Nanobody substitutions against a Halanaerobiaceae nucleoid-associated protein

The starting design is a 116-residue nanobody that sits with its CDR2 loop along a strand of the target, a nucleoid-associated protein from Halanaerobiaceae.

Target sequence: MNNMDDIMGQIAVIKQRMNQLQEELKKTKVNGSDDDKIITVIVSGSGQVIDYEFDLKKIEIFDQEKLIKSLIEATNRGLTAARELEAKKKKEIVGTVDIPNIPGLF

Starting nanobody: QVQLVESGGGLVRTGGSLRLSCAASGSKFGNYRFKWYRQAPGLQREWIATIGVLGIVNYASSVEGRFTGSRENEETVYLYLNNLEPEDTAVYYCEVIVAETGERYWGQGTQVTVSS

The predicted pose of the binder on its target:
């Protein structure tokens, strides 16, 4: 009876893939934009803001409150996209193996 | 250290076209924002276009509609100069900015000369 050996082998594969995922996420990019697409943020899959891009034709520089709102919307959406990408990738890794219900494993 | 290669300048008649290129390499991050400037003799350097990491292009009003910027890939951008007039005669410069660090690097410039 080697069901436990097979299970522990699959857990080791998952742990190895999870470690590899963290390095891959640092190199992956996602975006977030405000509703009017005035501002786009570029965020790594690891949640680091890399850059912003602006549509200068749409920006009214003297409207500070609208600019602040657009920055917040774009940034939060970019950060959410990064978290969703990570969650999706983690789910894909777990979904490729048959993991038993072991309390405390994850 | 980032290395820049500019090319594509030259002599062209009024109404003609040129394509400038700028290629950057050497950053461990690899995310570059590109800016194009020009400087006519005796004048201050003028910003003309910005090409973002995602390829969104912003133009100065003086060139919008005639010049087109594009991003070929992460390291290379082009600036298409169309319907050139003698007033477009200048040295054209590429500036690259490493997005993560804000470090800025300038090309040596390429001469564009528009004859009547």
């Amino acid at each position: 009876m080697n069901n436990m050996d097979d299970i522990m082998g699959q857990i080791a594969v998952i742990k190895q893939r999870m470690n590899q995922l963290q390095e891959e996420l640092k190199k992956t990019k996602v975006n977030g934009s405000d509703d009017d697409k005035i501002i786009t943020v570029i965020v790594s899959g690891s949640g680091q803001v890399i850059d912003y891009e602006f549509d200068l034709k749409k920006i009214e520089i003297f409207d500070q409150e609208k600019l602040i709102k657009s920055l917040i919307e774009a940034t939060n959406r970019g950060l959410t996209a990064a978290r969703e990408l990570e969650a999706k990738k983690k789910k894909e890794i777990v979904g490729t193996v048959d993991i038993p219900n072991i309390p405390g494993l994850f | 250290q980032v290395q820049l290669v500019e090319s594509g300048g030259g002599l062209v008649r009024t109404g003609g076209s040129l394509r400038l290129s700028c290629a950057a390499s050497g950053s461990k991050f690899g995310n570059y924002r590109f800016k194009w400037y020009r400087q006519a003799p005796g004048l201050q350097r003028e910003w003309i276009a910005t090409i973002g990491v995602l390829g969104i292009v912003n133009y100065a009003s003086s060139v919008e509609g005639r010049f087109t910027g594009s991003r070929e890939n992460e390291e290379t951008v082009y600036l298409y100069l169309n319907n050139l007039e003698p007033e477009d005669t200048a040295v054209y410069y590429c500036e690259v900015i490493v997005a993560e660090t804000g470090e800025r690097y300038w090309g040596q410039g390429t001469q564009v000369t528009v004859s009547s």

Numbering runs sequentially along each chain, not by an antibody scheme. The binder's CDR2 hydrogen-bonds to target Glu53, Phe54 and Leu56, while CDR1 and CDR3 meet target Lys29, Ile50 and Asp51. Framework residues Glu64 and Glu74 form salt bridges with target Lys57 and Lys29. All structures and effects described here come from computation, not measurement. Each round alters the reference, meaning the best design so far.

1. The binder takes leucine in place of Gly52 and tyrosine in place of Val53, both in CDR2. The glycine grazes target Glu53, while the valine rests on target Asp51 and makes a backbone hydrogen bond to target Glu53. The binder is now predicted to bind less readily. No reliable pose emerges; the added bulk may crowd the strand, though neither substitution is isolated.

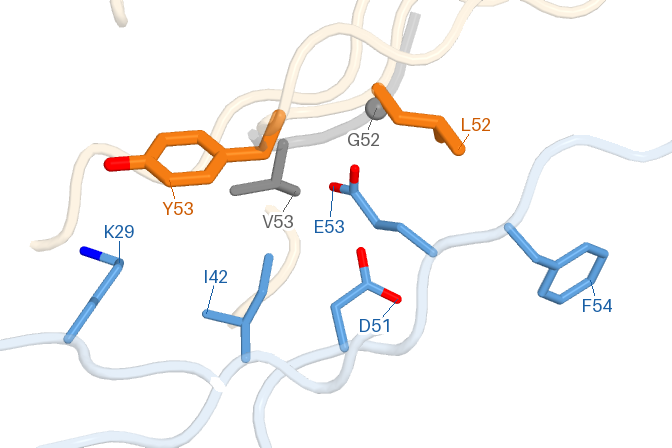
Leu52 and Tyr53 near target Asp51 and Glu53, with old side chains gray, new ones orange and target residues blue. The close-ups each come from a single predicted structure, whose polar contacts are dashed; the discussion ignores those that don't recur across predictions.

2. Lysine goes in place of binder Leu54, which lies against target Asn31, Ile42 and Glu53 and hydrogen-bonds to the last through its backbone. Predicted binding worsens. The placement is uncertain, but a flexible, charged chain probably replaces leucine's compact nonpolar packing poorly.

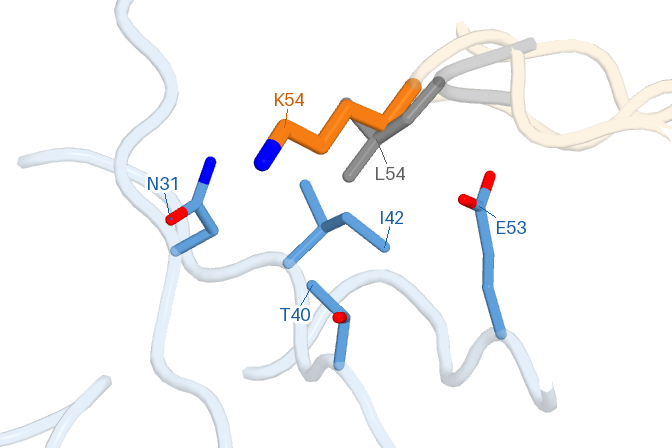
Lysine at binder position 54, with target Asn31, Ile42 and Glu53.

3. This round puts asparagine in place of binder Arg33, the CDR1 salt-bridge partner of target Asp51, and phenylalanine in place of binder Asn58, which hydrogen-bonds to the backbone of target Phe54 and Leu56. The variant is expected to be far less able to bind. It has no dependable pose, and losing either polar interaction could be responsible.

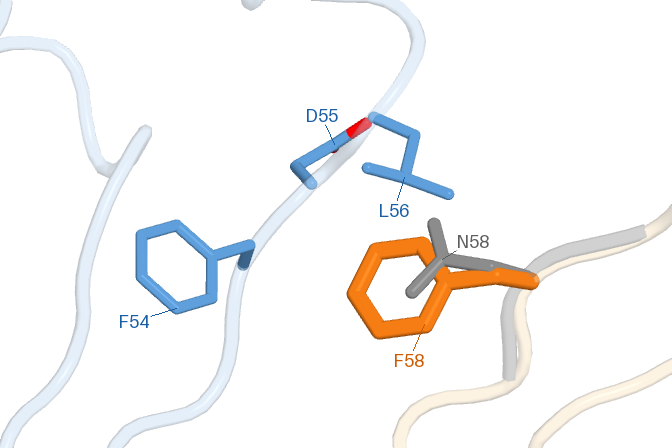
Phenylalanine at binder position 58, overlaid on the reference pose, with target Phe54, Asp55 and Leu56.

4. Arginine goes in place of binder Gly52, which only brushes target Glu53. Predicted binding strength shrinks sharply. No convincing complex forms, despite the acidic target residues nearby. The loop may need glycine's small size or backbone freedom.

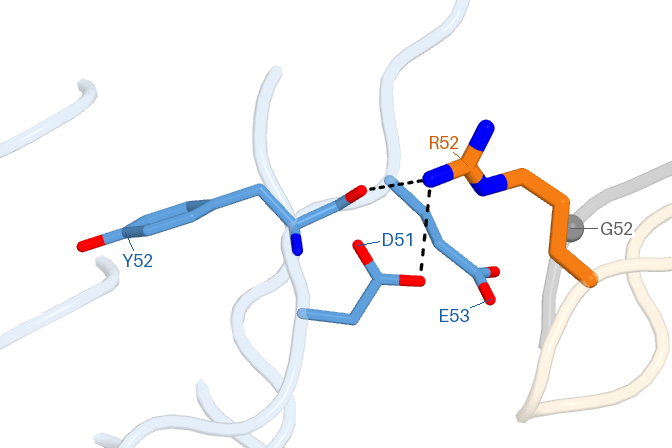
Arginine at binder position 52, with target Asp51, Tyr52 and Glu53.

5. Tryptophan stands in place of binder Asn58, which touches target Leu56 as well as making its two backbone bonds. The computed affinity trails that of the reference. The pose is unresolved, but a large ring is unlikely to reproduce the small amide's hydrogen bonding.

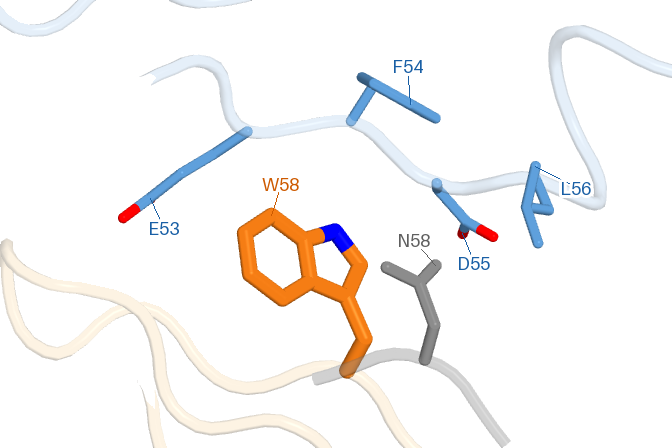
Tryptophan at binder position 58, with target Phe54, Asp55 and Leu56.

6. The binder takes leucine in place of Val53 and, in CDR3, proline in place of Ala99; both old residues rest on target Asp51. The prediction is an improvement, and this variant becomes the reference. Leu53 reaches target Ile42 and keeps its backbone bond, while Pro99 covers target Ile50 as well as Asp51. Extra nonpolar contact is a plausible cause, though the credit cannot be divided.

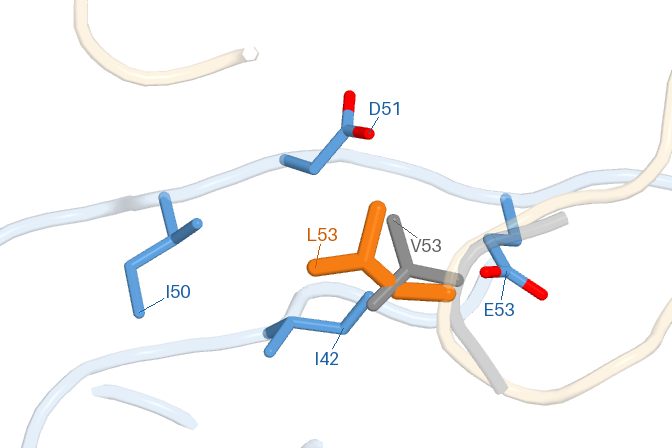
Leucine at binder position 53, with target Ile42, Ile50, Asp51 and Glu53.

7. Tyrosine goes in place of binder Leu54, which now touches target Thr40 along with Asn31, Ile42 and Glu53. The binder is predicted to bind much less readily. Tyr54 keeps the backbone bond and most neighbors but no longer packs against target Glu53. Binder Asn31 gains contact with target Lys29, and binder Ile56 with target Phe54 and Asp55. The ring may fit poorly, but these contacts hardly explain so large a drop.

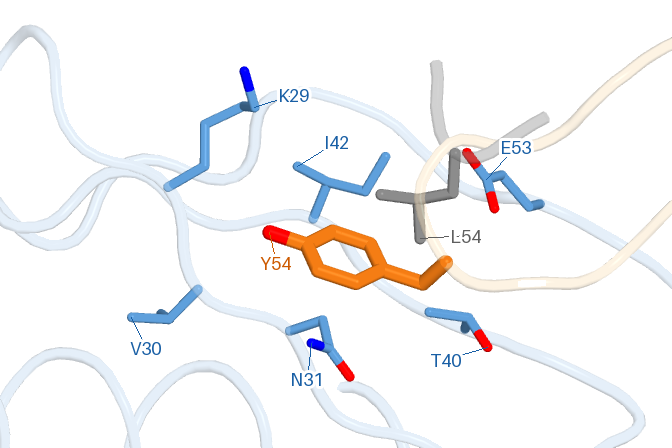
Tyrosine at binder position 54, with target Asn31, Thr40, Ile42 and Glu53.

8. Tyrosine in place of binder Leu54, beside target Ile42, is paired with valine in place of binder Asn58, the partner of the target backbone at Phe54 and Leu56. Modelled binding worsens greatly, with no trustworthy pose. Valine's side chain cannot hydrogen-bond, but the tyrosine alone already costs a great deal.

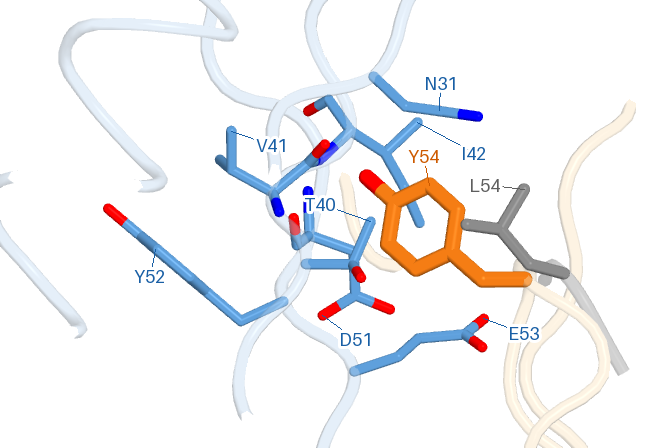
Tyrosine at binder position 54, overlaid on the reference pose, with target Asn31, Ile42 and Glu53.

9. The binder takes serine in place of Gly52, at the edge of target Glu53, and glutamate in place of Leu53, which lies on target Ile42. The variant is expected to be much less able to bind, and its position is undetermined. The new negative charge may be repelled by target Asp51 and Glu53, or even serine may be too large.

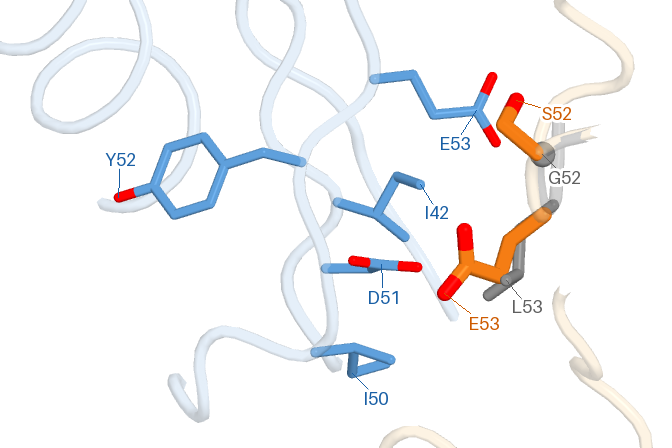
Binder Ser52 and Glu53, overlaid on the reference pose, with target Ile42, Asp51 and Glu53.

10. In CDR1, tyrosine goes in place of Phe29, which leans on target Lys26, and isoleucine in place of Asn31, which hydrogen-bonds to target Lys29. Predicted binding strength falls steeply. Tyr29 retains its contact, Ile31 lies against target Lys29 and Ile50, and binder Leu53 picks up target Asp51. The lost hydrogen bond may outweigh this packing, although the tyrosine could also contribute.

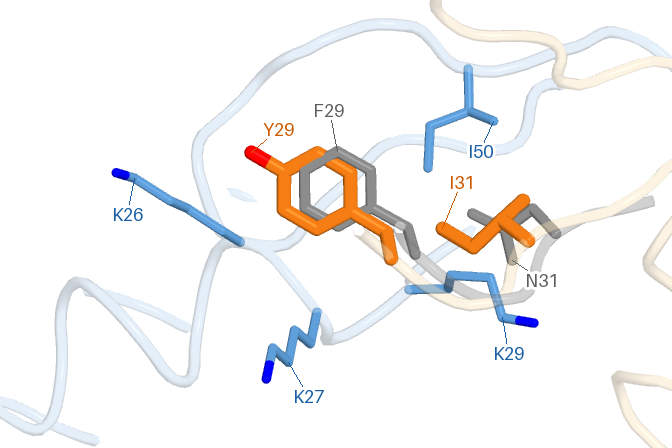
Binder Tyr29 and Ile31, with target Lys26, Lys27, Lys29 and Ile50.

11. Phenylalanine goes in place of binder Arg33, which pairs with target Asp51. The computed affinity falls far short of the reference's. No reliable pose is found, probably because an uncharged ring cannot supply the salt bridge.

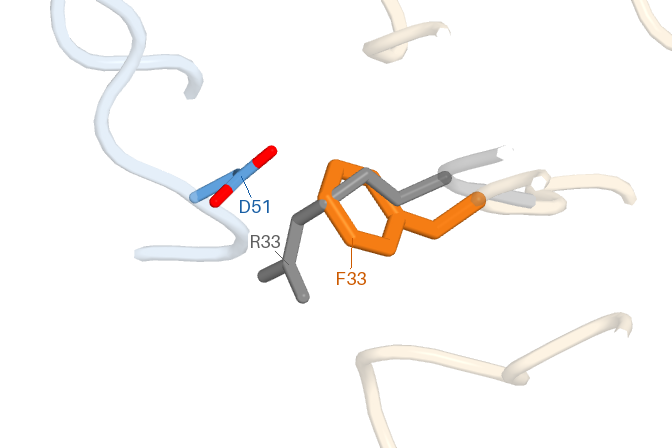
Phenylalanine at binder position 33, with target Asp51.

12. Histidine stands in place of binder Asn58, which bonds to the backbone of target Phe54 and Leu56. The prediction is a setback. His58 keeps the bond to Phe54 and touches target Asp55 but loses Leu56, and binder Ile56 stops packing against target Glu53. Asparagine's amide, which can both donate and accept, seems better shaped to serve the two backbone sites.

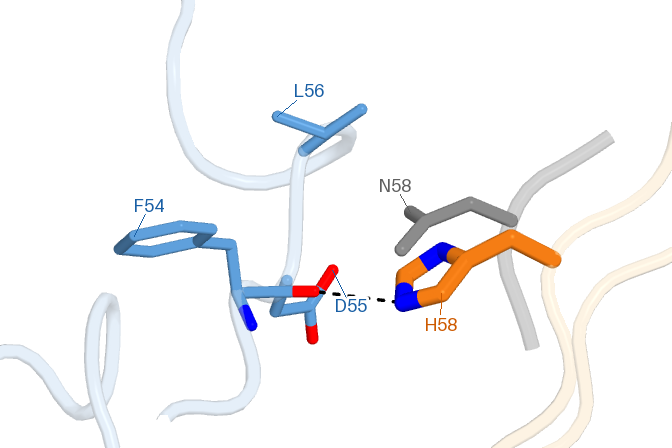
Histidine at binder position 58, with target Phe54, Asp55 and Leu56.

13. Tryptophan goes in place of Ile56 in CDR2, which meets target Glu53 through packing and a backbone hydrogen bond. The binder is now predicted to bind more readily, and this variant becomes the reference. Trp56 spreads over target Glu53, Phe54 and Asp55 and hydrogen-bonds to the Phe54 backbone. Binder Gly55 takes up a backbone bond to target Glu53, binder Leu53 touches target Asp51, and binder Leu54 leaves target Thr40. The broad indole probably helps by covering more of this surface.

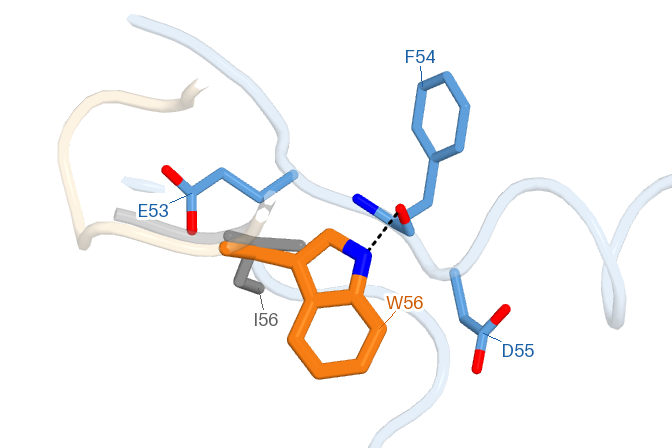
Tryptophan at binder position 56, with target Glu53, Phe54 and Asp55.

14. The binder takes arginine in place of Gly52, which skims target Glu53, and isoleucine in place of Leu53, which rests on target Asp51. Predicted binding worsens greatly, leaving no credible pose. The arginine may suffice to explain this, given round 4, so isoleucine's effect is unknown.

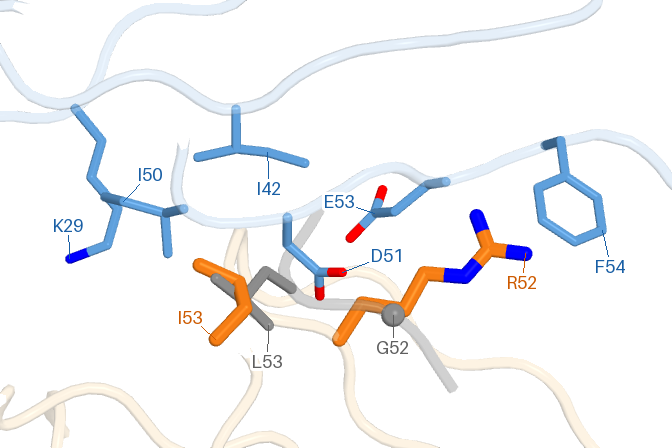
Binder Arg52 and Ile53, with target Ile42, Asp51 and Glu53.

15. Asparagine goes in place of binder Arg33, the partner of target Asp51, and arginine in place of binder Asn58, the partner of target Phe54 and Leu56. The variant is expected to be far less able to bind and cannot be placed with confidence. The swap preserves net charge, suggesting that the location of each group matters.

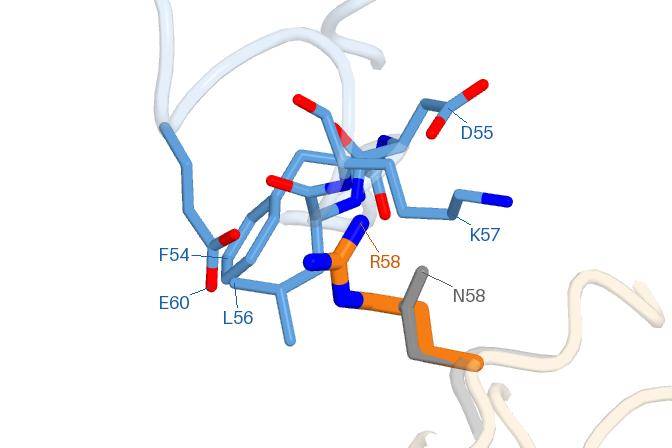
Arginine at binder position 58, overlaid on the reference pose, with target Phe54, Leu56 and Glu60.

16. The binder takes aspartate in place of both Gly52, which grazes target Glu53, and Glu100, a CDR3 residue lying on target Ile50. Predicted binding strength shrinks markedly, and no firm pose emerges. Asp52 may crowd or repel the acidic strand, and the shorter Asp100 may lose packing; the two are not separated.

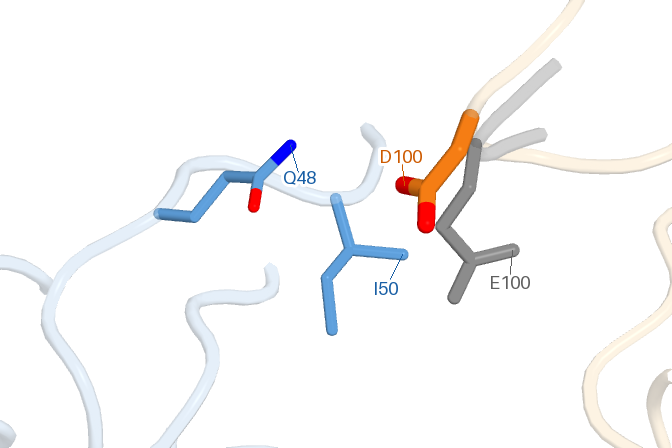
Aspartate at binder position 100, overlaid on the reference pose, with target Gln48 and Ile50.

The best design overall is that of round 13, carrying Leu53, Trp56 and Pro99. It is predicted to bind far better than the start, with moderate confidence in the modelled interface.

Final nanobody: QVQLVESGGGLVRTGGSLRLSCAASGSKFGNYRFKWYRQAPGLQREWIATIGLLGWVNYASSVEGRFTGSRENEETVYLYLNNLEPEDTAVYYCEVIVPETGERYWGQGTQVTVSS

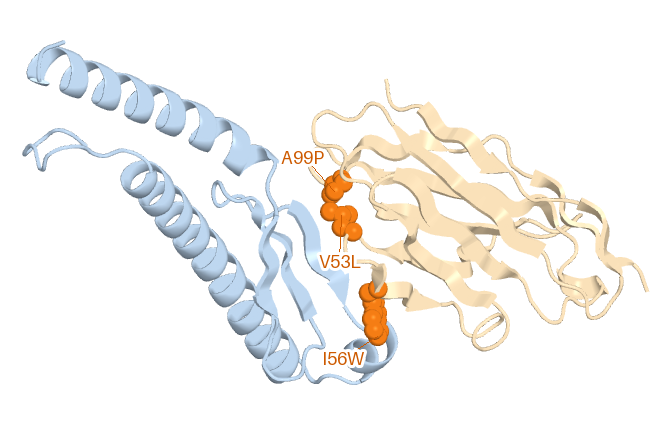
The final complex, with the target pale blue, the binder pale orange and side chains that differ from the start as orange spheres.

The predictions favor a binder whose CDR2 follows the target from Asp51 to Leu56, held by hydrogen bonds involving both chains' backbones. On the binder, they favor glycine at 52, leucine at 54 over target Ile42, tryptophan at 56, asparagine at 58, and arginine at 33 opposite target Asp51. Leu53 and Pro99 are supported as a pair, and Asn31 more tentatively as a partner for target Lys29. They argue against lysine or tyrosine at 54, rings at 58 and losing the charge at 33. Every variant with a side chain at 52 is also disfavored, although only arginine is tested alone.